Substitutions in a minibinder against a glycolipid transfer protein

The target is a glycolipid transfer protein from the liver fluke Opisthorchis viverrini, or possibly one domain of it. The site considered here is largely helical, with hydrophobic side chains accompanied by polar and charged residues.

Target sequence: MEDALKVSNAVRDLNATHLRDMLQQEQTLHLSKKDSSGSVGLLWLKRTYEFLIRTLWHLSQSTSADSMYDIIIKAYDETLTKHHNRLMRHTFKLILHSLPKRSAFIKKLAYDHDGCERQVLSGAANCVKMLQPIVAKLNELLLEFQLEDIS

Starting binder sequence: MEKVYGFLQSLLILALLALIFFPDAKEGKKFYKKAKKAYKKMKKIAKKEAKKKGLDDELEDIAETLDAAFDAIEKKLDEREK

The two are predicted to dock like this:
Amino acid sequence: MEDALKVSNAVRDLNATHLRDMLQQEQTLHLSKKDSSGSVGLLWLKRTYEFLIRTLWHLSQSTSADSMYDIIIKAYDETLTKHHNRLMRHTFKLILHSLPKRSAFIKKLAYDHDGCERQVLSGAANCVKMLQPIVAKLNELLLEFQLEDIS
Amino acid sequence: MEKVYGFLQSLLILALLALIFFPDAKEGKKFYKKAKKAYKKMKKIAKKEAKKKGLDDELEDIAETLDAAFDAIEKKLDEREK
């Protein structure tokens, strides 16, 4: 959780004006839809953050009846599935079966302390609150340049 | 070709999950290795399709960038194990 927070904080410090300048330059040069472009790269980064936010949210709402696969597949279906073909969906699902047990994951986030589940789940919800403004800003920017699907 | 390159970028994103979702560096490294293996397999498929369409030079440039990104993630995961 702390590593994800550090990555989130670094992304939050990015200057949106510089991202806008890149998007505008590529659109002017008719490069923005090219797979190698910064615009397409930013689109997929934003989609990944959407997936991470939904994963953390479902973790925060989960109980001991939920597996890590149950938690993450719900987030995947809400965010990335519509952007993946059948082969990619199969690949993602196979890899997601390699996730640790929920109890082991929570215990590791609590630094092997027992009885810290509530604090871990609350921390996940707080990470969602910190990440959402960054992702919303990225999404608004990508929509402005007609790079993201409206549906 | 948009779907091909976005597809390869999605596999890099999957590898990045190892840094974000796994506080245990050893378990994160195991997850990363599964994502890297999938990336190598999908990259091979993508190169065959790009060659058929005459786009193999562009895909090779993208693959070099993505290979470097995977290596950077792996280096960060190795640092976390220490």

All structures and outcomes are computed rather than measured, so even plausible effects on binding remain predictions. The 82-residue starting binder has no reliable pose on the target. Each trial modifies the working design, the best so far, and is compared with it. Substitutions always refer to the binder.

1. S10P places proline in the first helix, where Ser10 has no assignable contacts. Computed binding is essentially unchanged, and serine stays. Proline usually disrupts helices, but with neither version confidently placed, little can be inferred.

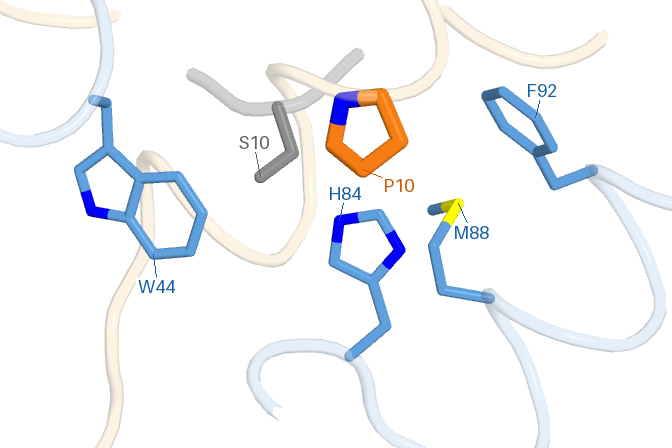
S10P near target Trp44, His84, Met88 and Phe92, with the old side chain gray, the new one orange and target residues blue. These views use one predicted model apiece and draw its polar contacts as dashes; the text counts only contacts that most of the models share.

2. M42F replaces Met42 in the second helix, also without defined partners. The result is a large predicted gain, and the variant becomes the working design. A confident pose emerges, with Phe42 against target Leu87, Met88 and Thr91. The rigid ring probably anchors this mostly nonpolar patch better than flexible methionine.

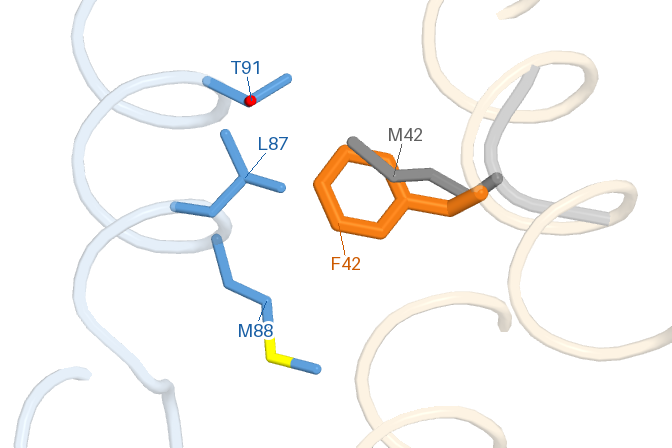
M42F with target Leu87, Met88 and Thr91.

3. L17M alters Leu17, a first-helix residue lacking consistent target contact. It is predicted to be tolerated but is not retained. Met17 reaches target Ile72, a contact that appears to add little.

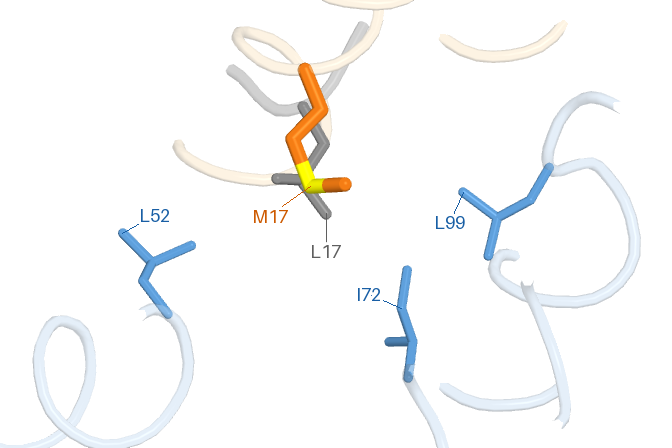
L17M with target Leu52, Ile72 and Leu99.

4. F42I exchanges the ring resting on target Leu87, Met88 and Thr91 for isoleucine. Computed binding goes down sharply, and the pose becomes uncertain. Since methionine also gives no reliable pose, the patch seems to need a broad aromatic surface beyond simple hydrophobicity.

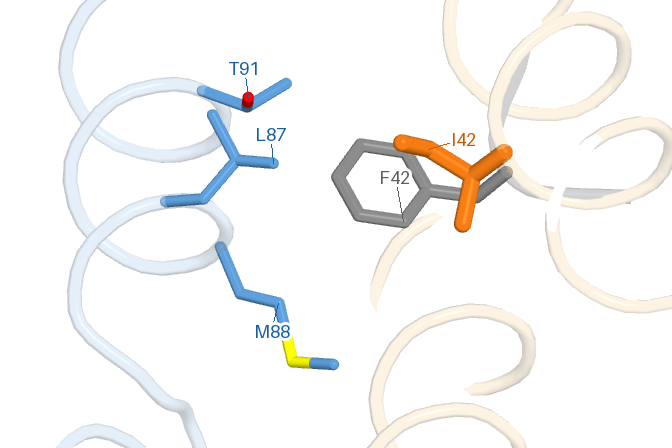
F42I with target Leu87, Met88 and Thr91.

5. F22E introduces a charge at loop residue Phe22, which lies against target Leu99 and Pro100. The substitution is predicted to be damaging. Glu22 forms a salt bridge with target Lys108, but gives up the ring's contacts, while binder Phe21 leaves target Met68 and Ile72. The ion pair probably cannot repay the lost nonpolar packing.

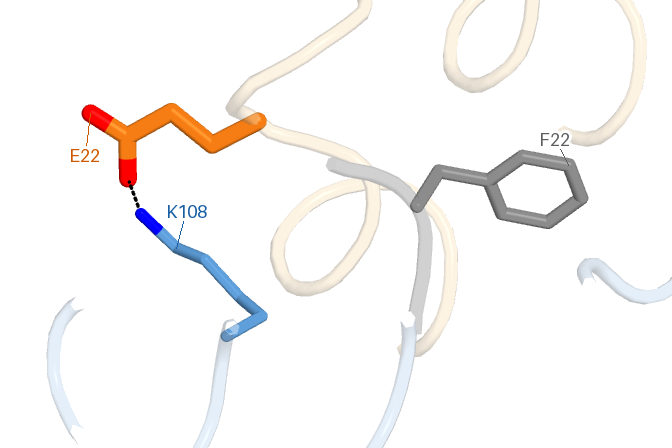
F22E with target Lys108, the old binder superimposed on the new pose.

6. F7L shrinks Phe7, which contacts target His84, Met88, Thr91 and Phe92 from the first helix. This is predicted to be advantageous and is carried forward. Leu7 keeps only Met88, but binder Val4 and Tyr5 gain backbone hydrogen bonds to target Asp35, and Tyr5 meets target Gly41. Less bulk may let the start of the helix seat better.

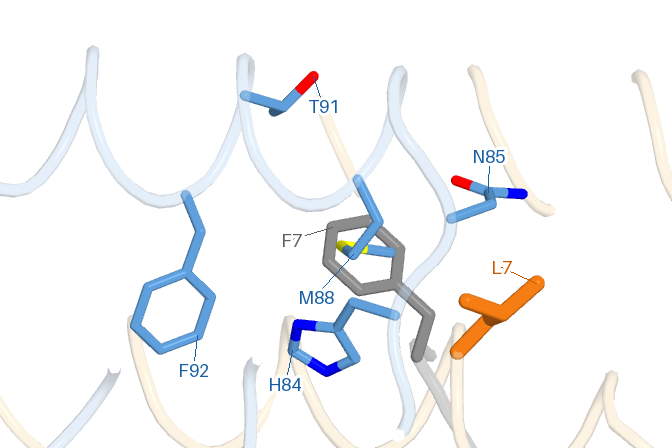
F7L with target His84, Asn85, Met88, Thr91 and Phe92.

7. Q9H and L16E together change the first helix, where Gln9 hydrogen-bonds to target Thr48 and Leu16 grazes target Asp3. Computed binding goes up, and both enter the working design. His9 lies against target Trp44, while Glu16 only brushes Thr48. Binder Ser10, Ile13 and Ile20 gain packing on target Met88, Phe92 and Leu52, respectively. Closer seating of the helix may explain the gain, but neither substitution can be credited alone.

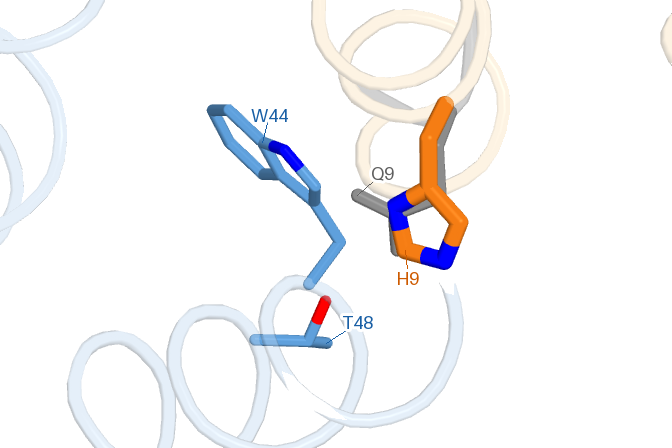
Q9H with target Trp44 and Thr48.

8. S10A removes the hydroxyl from Ser10, which now hydrogen-bonds to target His84 and packs against it and Met88. A large predicted loss follows. Ala10 preserves the packing without the bond, and binder Leu17 and Ile20 lose their contacts with target Ile72 and Leu52. The hydroxyl probably helps position the helix, a role that could not show in trial 1, when there was no defined pose.

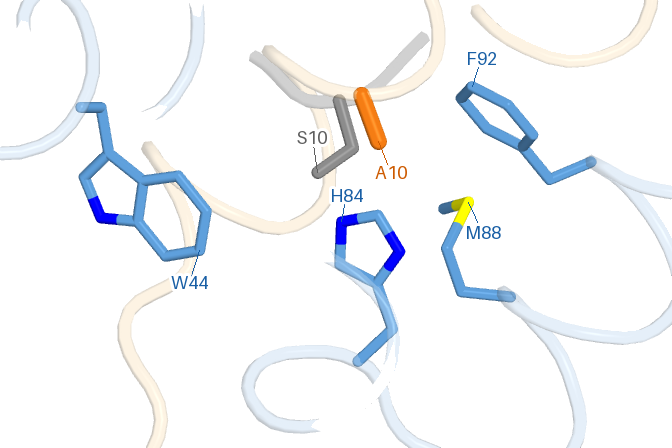
S10A with target Trp44, His84, Met88 and Phe92.

9. F22Y adds a hydroxyl to Phe22, which touches target Leu99 and Pro100 and makes a backbone hydrogen bond to Lys108. Computed binding goes down. Tyr22 retains the packing but trades that bond for one to the backbone of target Ser98. Taken with the glutamate result, this suggests a preference for a nonpolar ring.

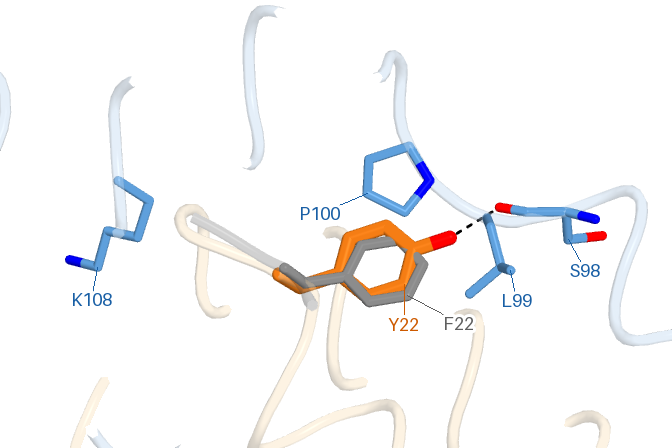
F22Y with target Ser98, Leu99, Pro100 and Lys108.

10. L19F and F31L are made together. Leu19 in the first helix skims target Asp3 and Lys108, whereas Phe31 in the second rests on target Ile95, Ser98 and Leu99. The pair is predicted to be severely damaging, leaving no dependable pose. Lost ring packing at position 31 is a plausible cause, but crowding at 19 cannot be excluded.

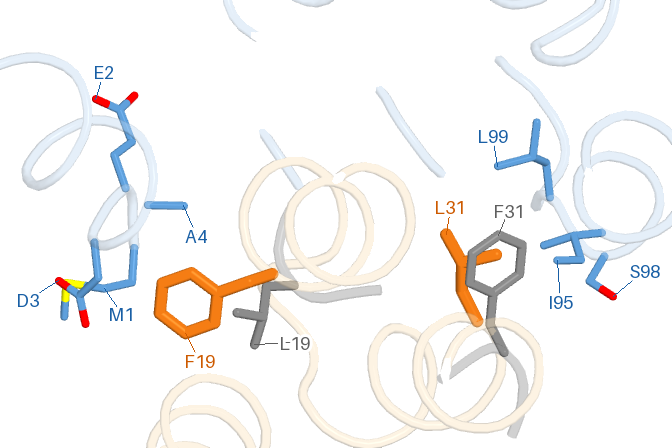
F31L and L19F with target residues including Asp3, Ile95, Ser98 and Leu99.

11. L7Y and L14R replace two first-helix leucines, Leu7 against target Met88 and Leu14 against target Phe92, Ile95 and Leu96. The predicted loss is large, and the binder can no longer be placed confidently. Arginine would bring charge into a hydrophobic patch, and tyrosine restores the bulk removed in trial 6; either or both could be responsible.

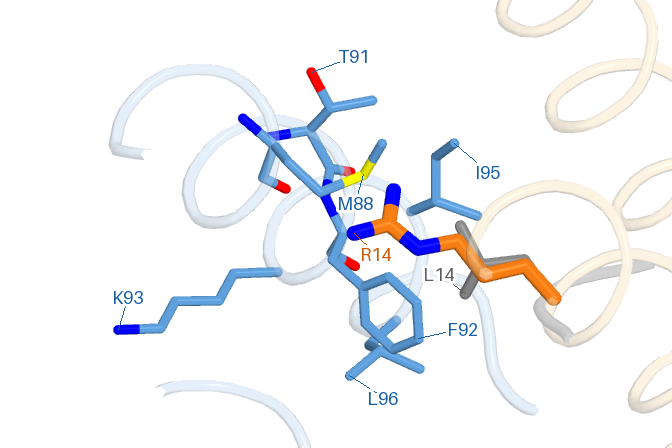
L14R with target residues including Phe92, Ile95 and Leu96, the variant superimposed on the earlier design's pose.

12. G6S adds a side chain at Gly6, where the first helix just skirts target Trp44. Computed binding goes down steeply. Ser6 packs against Trp44, but binder Val4 and Tyr5 lose their backbone hydrogen bonds to target Asp35, and Tyr5 leaves target Gly41. Even a small side chain seems to prevent the helix from approaching closely enough.

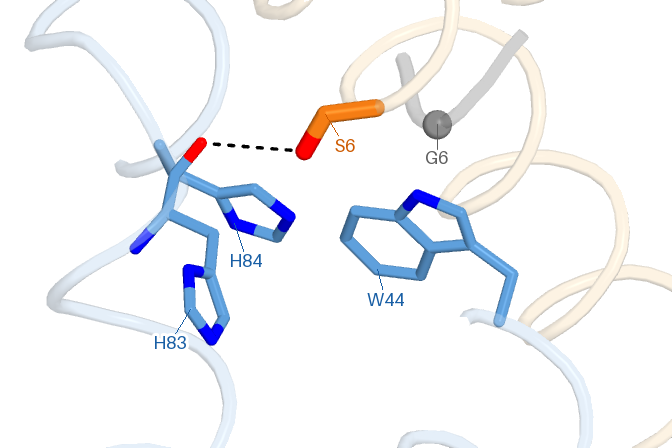
G6S with target Trp44, His83 and His84.

13. K34H replaces binder Lys34 in the second helix, which lies along target Ile95 and Ser98 and hydrogen-bonds to the latter. The outcome is a predicted loss. His34 retains only Ile95, and binder Ile13 and Leu17 lose packing. Histidine probably lacks the reach and flexibility to engage Ser98.

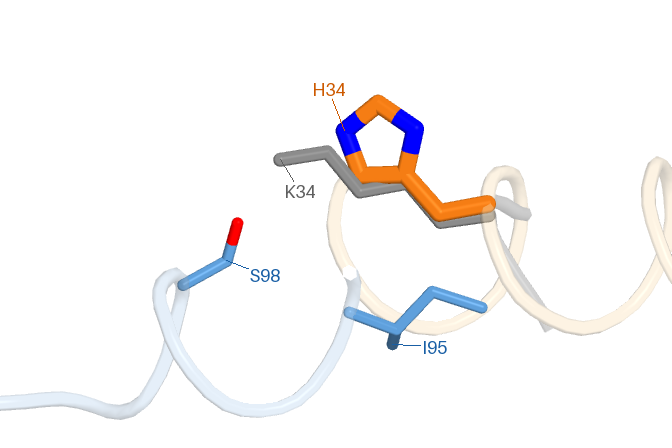
K34H with target Ile95 and Ser98.

14. V4A trims Val4, which makes a backbone hydrogen bond to target Asp35 at the start of the first helix. It is predicted to be tolerated, though valine stays. Ala4 keeps the bond, as expected for an interaction made through the main chain.

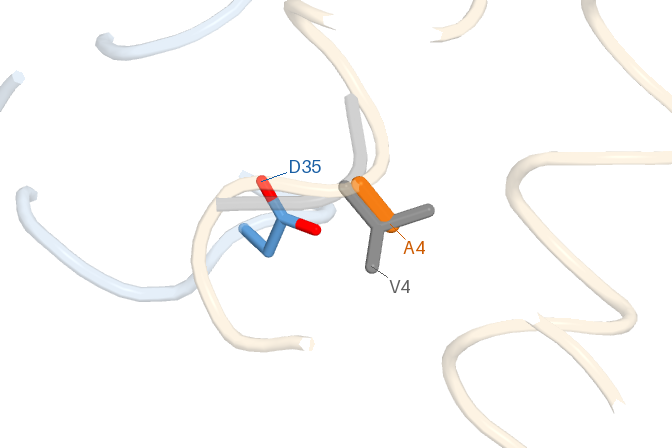
V4A with target Asp35.

15. P23V changes loop residue Pro23, which contacts target Pro100, Ala104 and Lys108. Computed binding holds about level, and proline remains. Val23 touches only Lys108, suggesting that the other contacts are dispensable or offset by new packing between binder Ser10 and target Phe92.

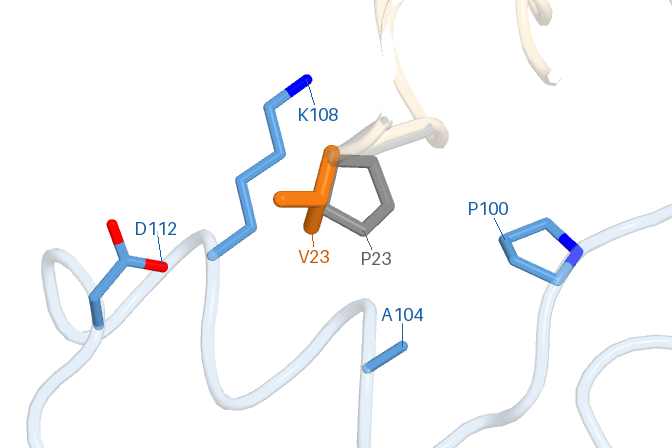
P23V with target Pro100, Ala104, Lys108 and Asp112.

16. H9R and I20M replace the first-helix residues that rest on target Trp44 and Leu52, respectively. Together they are predicted to be tolerated, but are not adopted. Both new side chains touch the target only lightly, so the original packing may be inessential, although opposing effects could cancel.

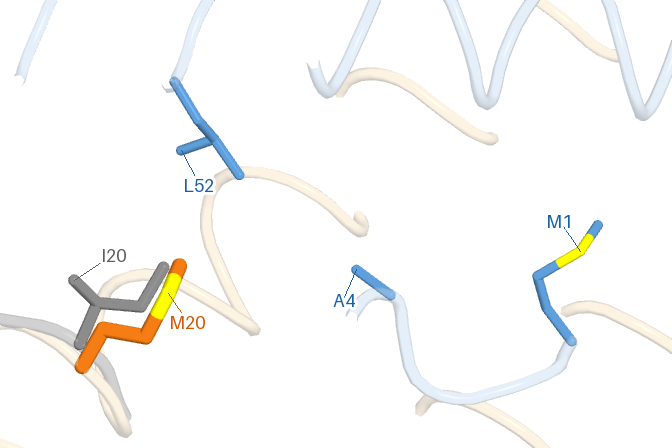
I20M with target Met1, Ala4 and Leu52.

17. K76R alters Lys76 in the third helix, which has no persistent target partner. There is no clear predicted gain or loss, and lysine stays. Arg76 forms a salt bridge with target Asp3, which may be too exposed to water to contribute much.

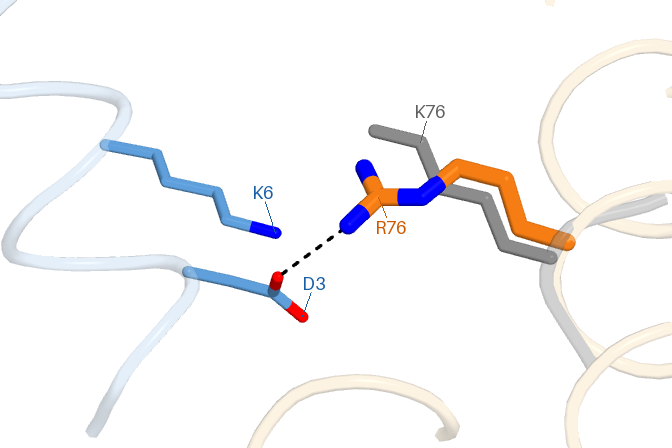
K76R with target Asp3 and Lys6.

The best design overall is that of trial 7, carrying M42F, F7L, Q9H and L16E. It has a confidently modelled interface and a large predicted gain over the start.

Final binder sequence: MEKVYGLLHSLLILAELALIFFPDAKEGKKFYKKAKKAYKKFKKIAKKEAKKKGLDDELEDIAETLDAAFDAIEKKLDEREK

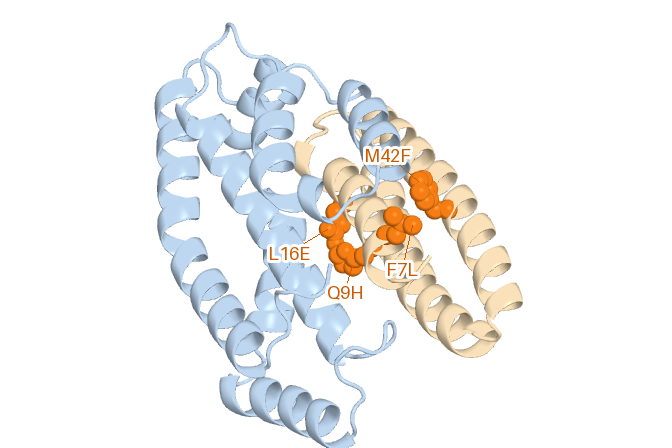
The final complex, with the target pale blue, the binder pale orange and side chains that differ from the start as orange spheres.

Against this target, the predictions favor a hydrophobic first helix flanked by aromatic anchors. The clearest anchor is binder Phe42 on target Leu87, Met88 and Thr91, followed by Phe22 on target Leu99 and Pro100. Binder Ile13, Leu14, Leu17, Phe21 and Phe31 cover the nonpolar surface that includes target Phe51, Ile72, Phe92, Ile95 and Leu99, although their individual contributions are largely untested.

Near the start of the first helix, the predictions favor limited bulk: glycine at binder position 6 and leucine rather than phenylalanine at 7, which appear to permit backbone hydrogen bonds to target Asp35. The favored polar contacts are a serine hydroxyl at binder position 10 for target His84 and a long lysine at binder position 34 for target Ser98. Binder positions 4, 23 and 76 appear more permissive. The changes to avoid are aliphatic residues at 42, polar groups on the side chain at 22, added bulk at 6, loss of the hydrogen bonds at 10 and 34, and probably charge within the hydrophobic face. Neither added salt bridge brings a predicted gain.